# Fitting a minibinder to a bacterial DUF7716 protein

The surface this binder covers is a patchwork of helices, strands and loops, where acidic side chains lie among tyrosines and other nonpolar groups. It belongs to a bacterial DUF7716 domain-containing protein.

Target sequence: MLMMKSFNSINKLVDAFKEDLTIGEQICVYTKPNVDEFVLGQEYWIDDYPDIDDDDNEVFPSGVIGNHLVYLYSGQQFADVIGNVSEQKATATLSDYVAALNYYNQHDTFMDFSS

The starting minibinder, 94 residues long: MSRPRRLLGRLLIKFLPPEEVEEVVRRARELPSEEERRDYLRERLRELFEEQRERLARIMGREGVSEEELERLIREVIEDMVAHRLRLWRREGR

Here is the predicted structure of the unmutated complex.
Amino acid sequence: MLMMKSFNSINKLVDAFKEDLTIGEQICVYTKPNVDEFVLGQEYWIDDYPDIDDDDNEVFPSGVIGNHLVYLYSGQQFADVIGNVSEQKATATLSDYVAALNYYNQHDTFMDFSS
Amino acid sequence: MSRPRRLLGRLLIKFLPPEEVEEVVRRARELPSEEERRDYLRERLRELFEEQRERLARIMGREGVSEEELERLIREVIEDMVAHRLRLWRREGR
Repeated sequence: MLMMKSFNSINKLVDAFKEDLTIGEQICVYTKPNVDEFVLGQEYWIDDYPDIDDDDNEVFPSGVIGNHLVYLYSGQQFADVIGNVSEQKATATLSDYVAALNYYNQHDTFMDFSS
Repeated sequence: MSRPRRLLGRLLIKFLPPEEVEEVVRRARELPSEEERRDYLRERLRELFEEQRERLARIMGREGVSEEELERLIREVIEDMVAHRLRLWRREGR
């Protein structure tokens, strides 16, 4: 059973994904209700993907429900963005990754870093 | 991210179990070229989605997603999954 974990900064999560994109198969990113994008210095949570019950309703992890958190990003989509940025720009900064995550969240396509 | 794309994105782990996806990936890796691997991944992942299509359509339909939009989203998700795997193999030097 995955226990909920919080982060004071997105950089550790980004670094973890850069080292192993398969983390995305295990976790989703959650946040406070009125937050709908990544902001440097803001707290984030990770926990399991929601379960699906016999009536085909999503059942979010107990820690997510108990802490009144909302879904922000699937781990697989997070991994896709991290991998895409790294492939485009070997020198990508944390700000580049955050911009790309927000861009994907807004446009459903990858941010272009070409000149 | 559109609300339907977010929903499908988090349903994937339950409707495309990692064990089945890993088998498809393992078989794709045995193919000699990137083009063959890409085509194999596309085709086999499509088959996995089709096995779950009625249930996905029901869940997505409750949220107002048409069959046509679901088909578009599935195509997009398959391409993301394929691109993700090809990137991993390129980084491994294969």

All structures here are computed, so every effect on binding is a prediction rather than a measurement. Each design mutates the baseline, meaning the best binder so far, and is compared with it.

## Contacts along binder helices 1 and 3

Would R5E, in helix 1, be considered an affinity-maturing change?

Result: No, predicted affinity stays flat, and the baseline stands. Binder R5 hydrogen-bonds to target Y104 and rests against target D108. Glutamate gives up both and puts like charges together, so the contacts do not explain why it is tolerated.

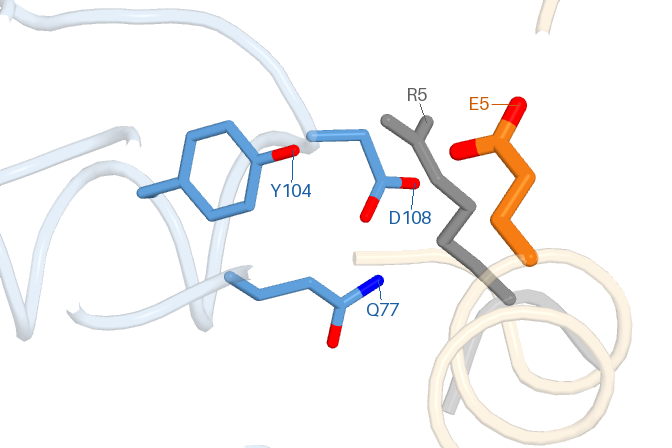
R5E, with the old side chain in gray, the new one in orange, and target Q77, Y104 and D108 in blue. These views use one predicted model apiece and draw its polar contacts as dashes; the text follows the consensus of the predictions, so the two can differ.

What is the binding outcome of R58Y, in helix 3?

Result: No meaningful shift is predicted, so R58 stays. Its salt bridge to target D56 gives way to tyrosine packing. Binder R62 also settles against D56, and binder R87 pairs with target E87, which may compensate.

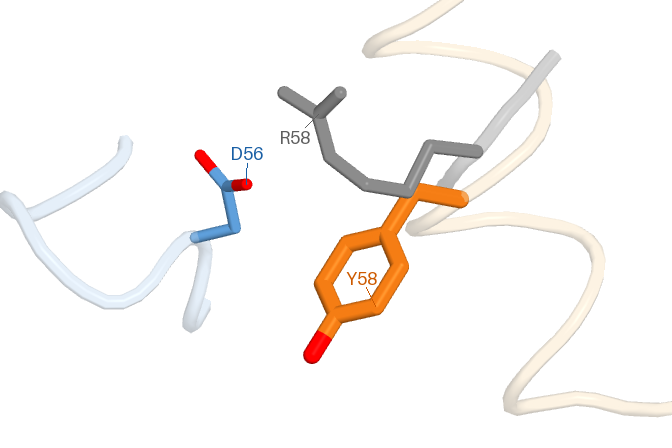
R58Y beside target D56.

Does L12F, in helix 1, tend to improve or spoil binding?

Result: It seems to do neither in the model, and L12 stays. Leucine only grazes target Q76, whereas phenylalanine lies against it. Extra nonpolar contact with this polar residue apparently earns little.

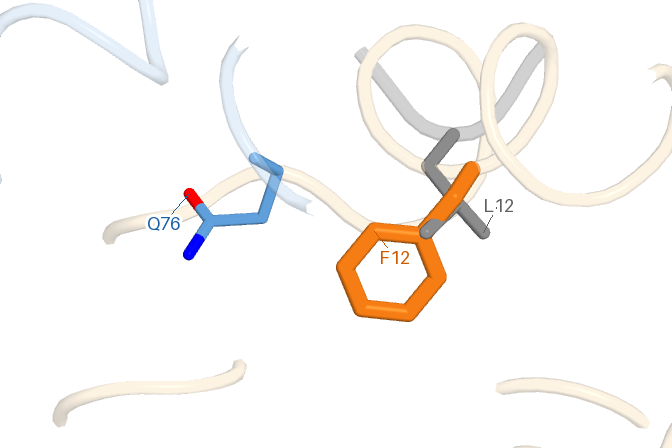
L12F beside target Q76.

## Around target I52

Does I59Y, in helix 3, weaken or strengthen the binder's grip?

Result: It weakens the predicted grip. Tyrosine keeps isoleucine's contact with target D56, hydrogen-bonds to its backbone and reaches target I52. However, binder R55 stops packing against D56, so the larger ring may disturb its neighbors.

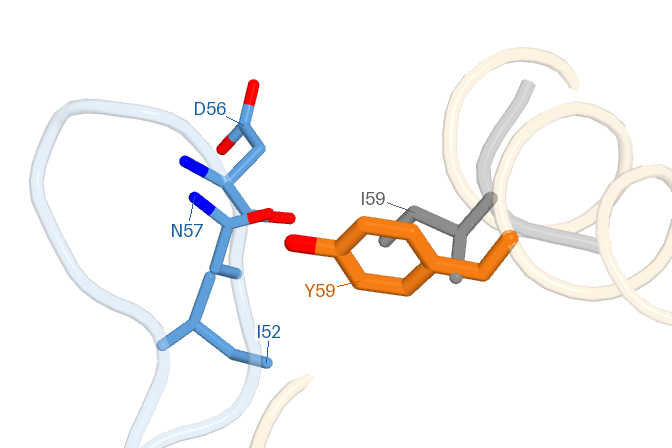
I59Y among target I52, D56 and N57.

Would F15Y, in helix 1, mature affinity?

Result: No, it erodes predicted affinity. Binder F15 sits against target I52, which tyrosine scarcely brushes. The added hydroxyl probably suits this nonpolar contact poorly.

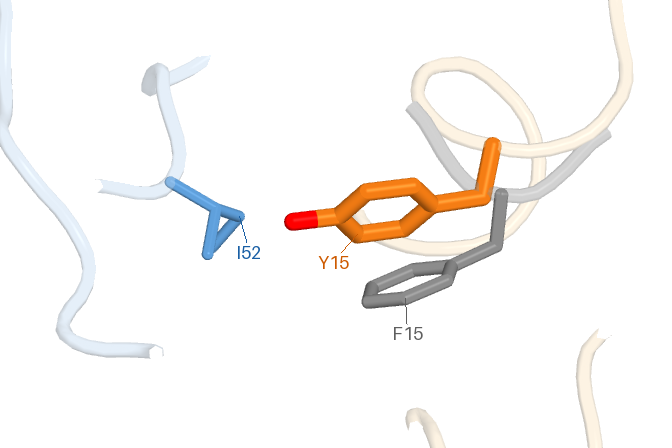
F15Y next to target I52.

What happens to binding with L11F, a turn earlier in that helix?

Result: A reduction is predicted. Leucine leans on target E58, and phenylalanine adds target I52, while new polar contacts form elsewhere. These gains leave the decline unexplained, a reminder that more contact need not mean a better design.

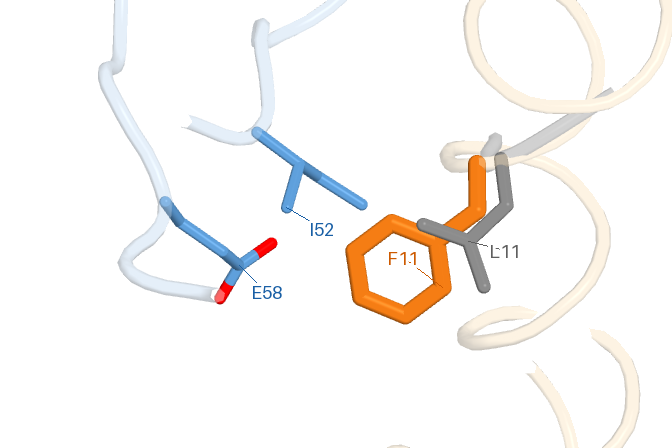
L11F with target I52 and E58.

## Helix 1 and the target's strands

Is R6Y likely to improve binding or spoil it?

Result: It is predicted to spoil it badly. Binder R6 hydrogen-bonds to target N105 and the backbone of target L72. With tyrosine, the binder has no reliable placement, suggesting that arginine's reach and hydrogen-bond donors help anchor it.

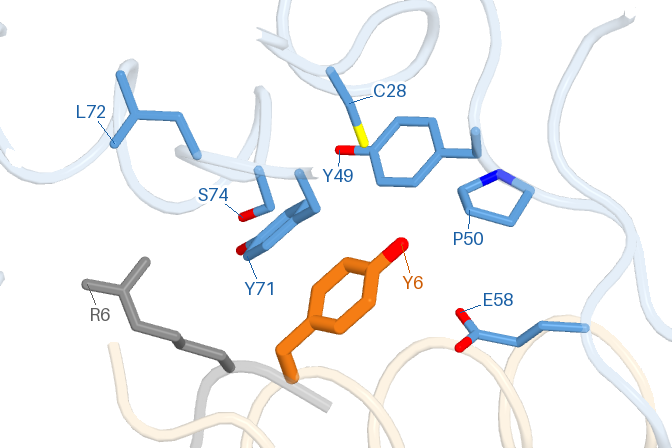
The R6Y site, with target residues including Y71, L72 and S74.

Does the neighboring mutation L7F loosen or tighten the grip?

Result: It greatly loosens the modeled grip. Binder L7 makes only glancing contact with target E58, yet phenylalanine leaves the binding arrangement uncertain. So faint a contact does not explain the loss, though there may be no room for a ring.

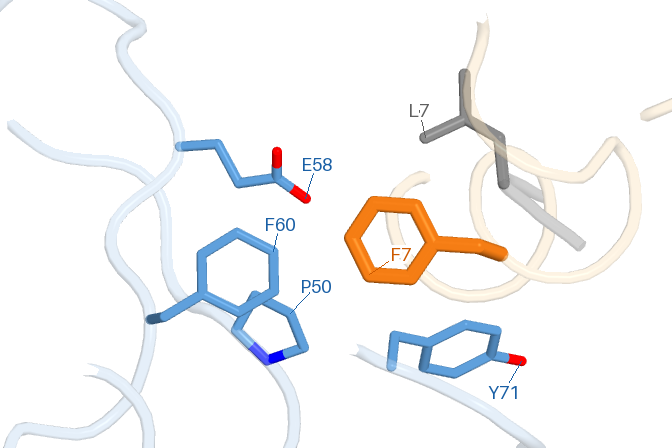
The L7F site near target P50, E58, F60 and Y71.

Would R10I and L11Q together count as affinity maturation?

Result: No, predicted affinity erodes sharply, and the starting binder remains the baseline. Binder R10 lies against target P50, F60 and Y71 and forms a salt bridge with target E58, which binder L11 also touches. The double mutant finds no convincing position. Lost charge pairing and packing are plausible causes, but neither mutation can be blamed separately.

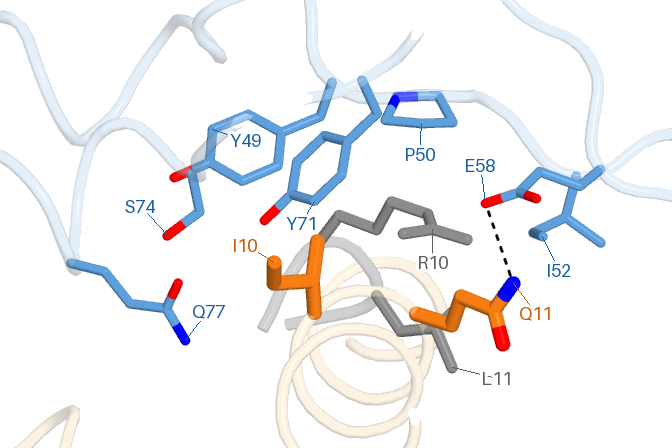
The R10I and L11Q sites, with target residues including P50, I52, E58 and Y71.

## Across the target's acidic patches

What is the binding outcome of D80N, in binder helix 4?

Result: An improvement is predicted, and D80N enters the baseline. The aspartate hydrogen-bonds to target Y104, while asparagine has no stable partner in this design. Elsewhere, binder R55 bonds to the backbone of target D53, binder R62 meets target D56, and binder R87 pairs with target E87. Removing a negative charge near the target's own D80 may ease repulsion.

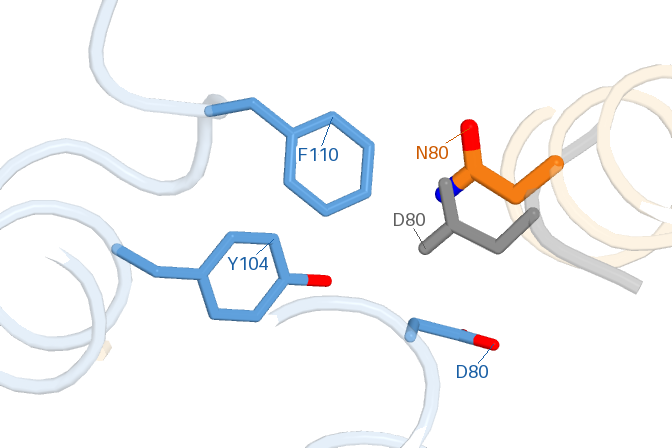
Binder mutation D80N near target D80, Y104 and F110.

Does L11K, in helix 1, tend to help or harm binding?

Result: It is expected to harm it severely. In this baseline, binder L11 rests on target I52 and E58; with lysine, no dependable complex emerges, despite the nearby acid. Since phenylalanine and the glutamine-containing pair also fare poorly, this position seems to prefer a moderately sized aliphatic side chain.

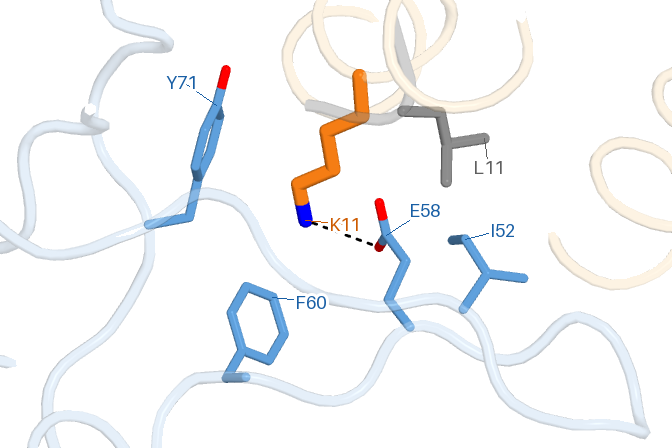
The L11K site among target I52, E58, F60 and Y71.

Do I59R and R62N, both in helix 3, weaken or strengthen the grip?

Result: They weaken the predicted grip greatly. Binder I59 contacts target I52 and D56, while binder R62 hydrogen-bonds to the backbone of target D55 and D56. The mutant cannot be placed with confidence. Shifting the arginine along the helix may upset both packing and bonding, though the individual effects are unresolved.

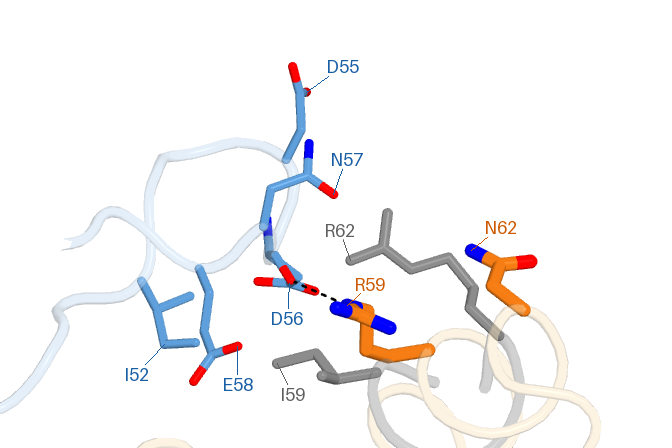
The I59R and R62N sites, with target residues including I52, D55 and D56.

Would E22K, in helix 2, be an affinity-maturing change?

Result: No, computed affinity stays level, and E22 remains. Lysine removes a like charge near target E25 but hardly reaches that residue, and binder R62 loses its packing against target D56. The position may be too peripheral to matter much.

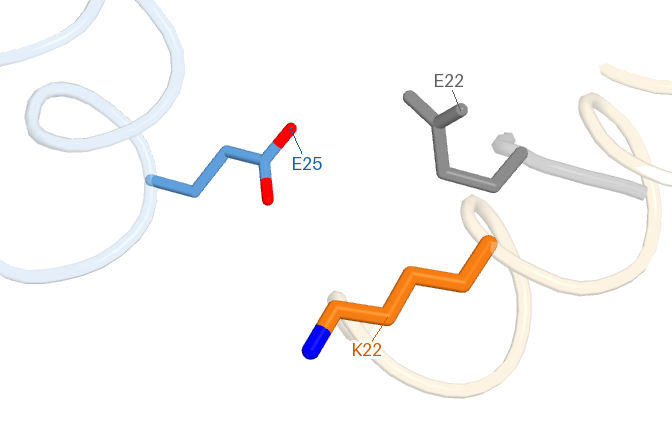
E22K near target E25.

How does binding respond to S2N, in the binder's opening loop?

Result: A reduction is predicted. Serine only skims target D108, and asparagine hydrogen-bonds to it. Meanwhile, binder M1 loses its packing against target Y73, Q77 and Y104, which probably costs more than the new bond returns.

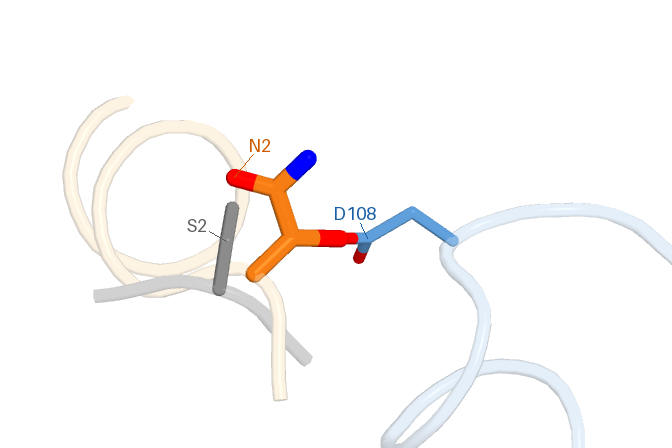
S2N beside target D108.

Does R55F, in helix 3, tend to improve or spoil binding?

Result: It improves predicted binding and joins D80N in the baseline. Arginine forms a salt bridge with target D56 and bonds to the backbone of target D53; phenylalanine instead lies against target I52. Covering that nonpolar side chain may be worth more than polar contacts that compete with water. Other contacts shift too, with binder L12 reaching target Y49 and binder P18 leaving target E25.

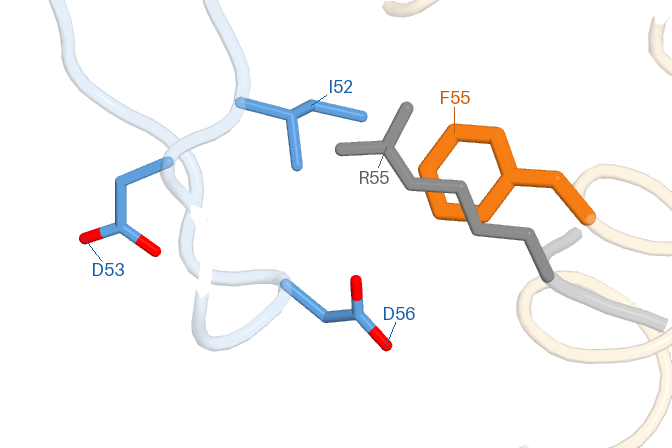
R55F with target I52, D53 and D56.

## Helix 4 and the target's helices

Does M81R weaken or strengthen the binder's hold?

Result: It greatly weakens the predicted hold, and the baseline is unchanged. Arginine keeps methionine's contacts with target E25 and Q76 and adds a hydrogen bond to Q76. However, binder L12, R87 and L88 lose their packing against target Y49, L21 and D20, respectively. Accommodating arginine may unsettle the wider interface.

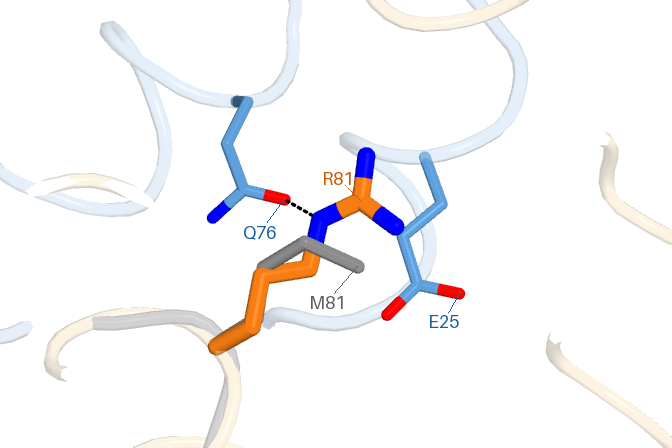
M81R beside target E25 and Q76.

Would M81R combined with I13T, in helix 1, mature affinity?

Result: Yes, predicted affinity matures, and both mutations enter the baseline. Threonine touches target Y49, as isoleucine does. Binder R81 again packs and hydrogen-bonds, but now also forms a salt bridge with target E25, without the earlier losses elsewhere. Only I13T distinguishes this design from the previous one, so the smaller residue may let arginine settle. Its value without M81R is untested.

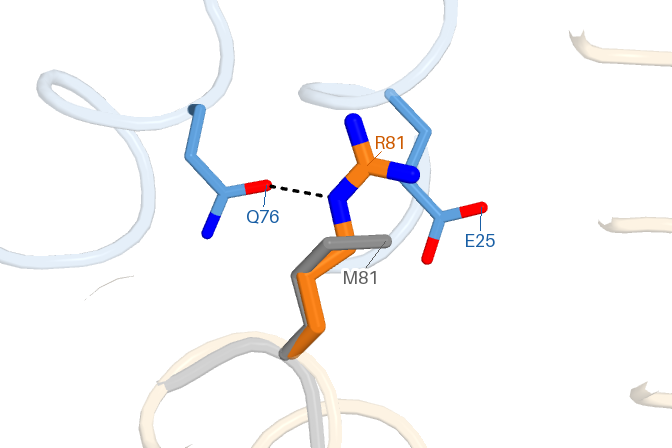
M81R in the design that also carries I13T, with target E25 and Q76.

What is the binding outcome of N80I, next door in helix 4?

Result: A large reduction is predicted, so N80 stays. In this baseline, binder N80 touches and hydrogen-bonds to target D80. Isoleucine keeps the contact and reaches target F110 but cannot make the bond, and binder R62 loses its salt bridge to target D56, among other shifts. With aspartate also inferior, a neutral polar group seems best suited here.

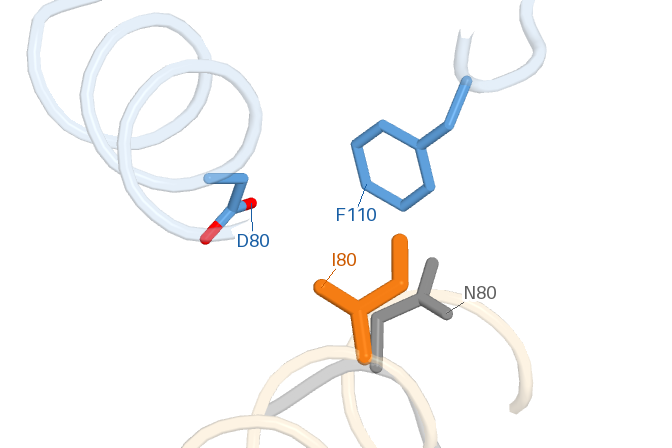
N80I near target D80 and F110, with the old binder laid onto the new pose.

## The whole interface

The best design carries I13T, R55F, D80N and M81R, and its predicted binding is far better than that of the starting binder, with a confidently modeled interface.

Its sequence: MSRPRRLLGRLLTKFLPPEEVEEVVRRARELPSEEERRDYLRERLRELFEEQREFLARIMGREGVSEEELERLIREVIENRVAHRLRLWRREGR

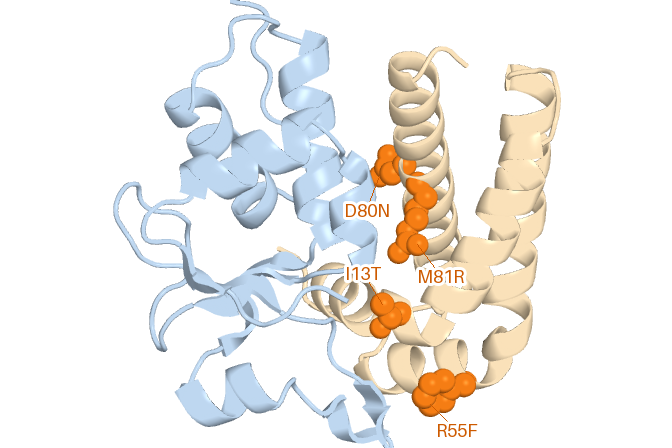
The final complex, with the target pale blue, the binder pale orange and the side chains that differ from the start as orange spheres.

The predictions favor well-placed arginines facing the target's acids: binder R10 at target E58, binder R62 at target D56, and binder R81 at target E25, provided T13 accompanies it. Binder R6 appears to anchor helix 1 to the target's backbone, while binder positions 5, 12, 22 and 58 tolerate the mutations tried.

They also favor fitted nonpolar side chains, with binder L11, F15, F55 and I59 in the region around target I52, and binder M1 against target Y73 and Y104. Binder position 80 does best with a neutral hydrogen-bonding side chain.

The changes they disfavor are rings at binder positions 6, 7, 11 and 59, a hydroxyl on F15, lysine at 11, an acidic or purely nonpolar residue at 80, and new hydrogen bonds that come at the expense of packing elsewhere.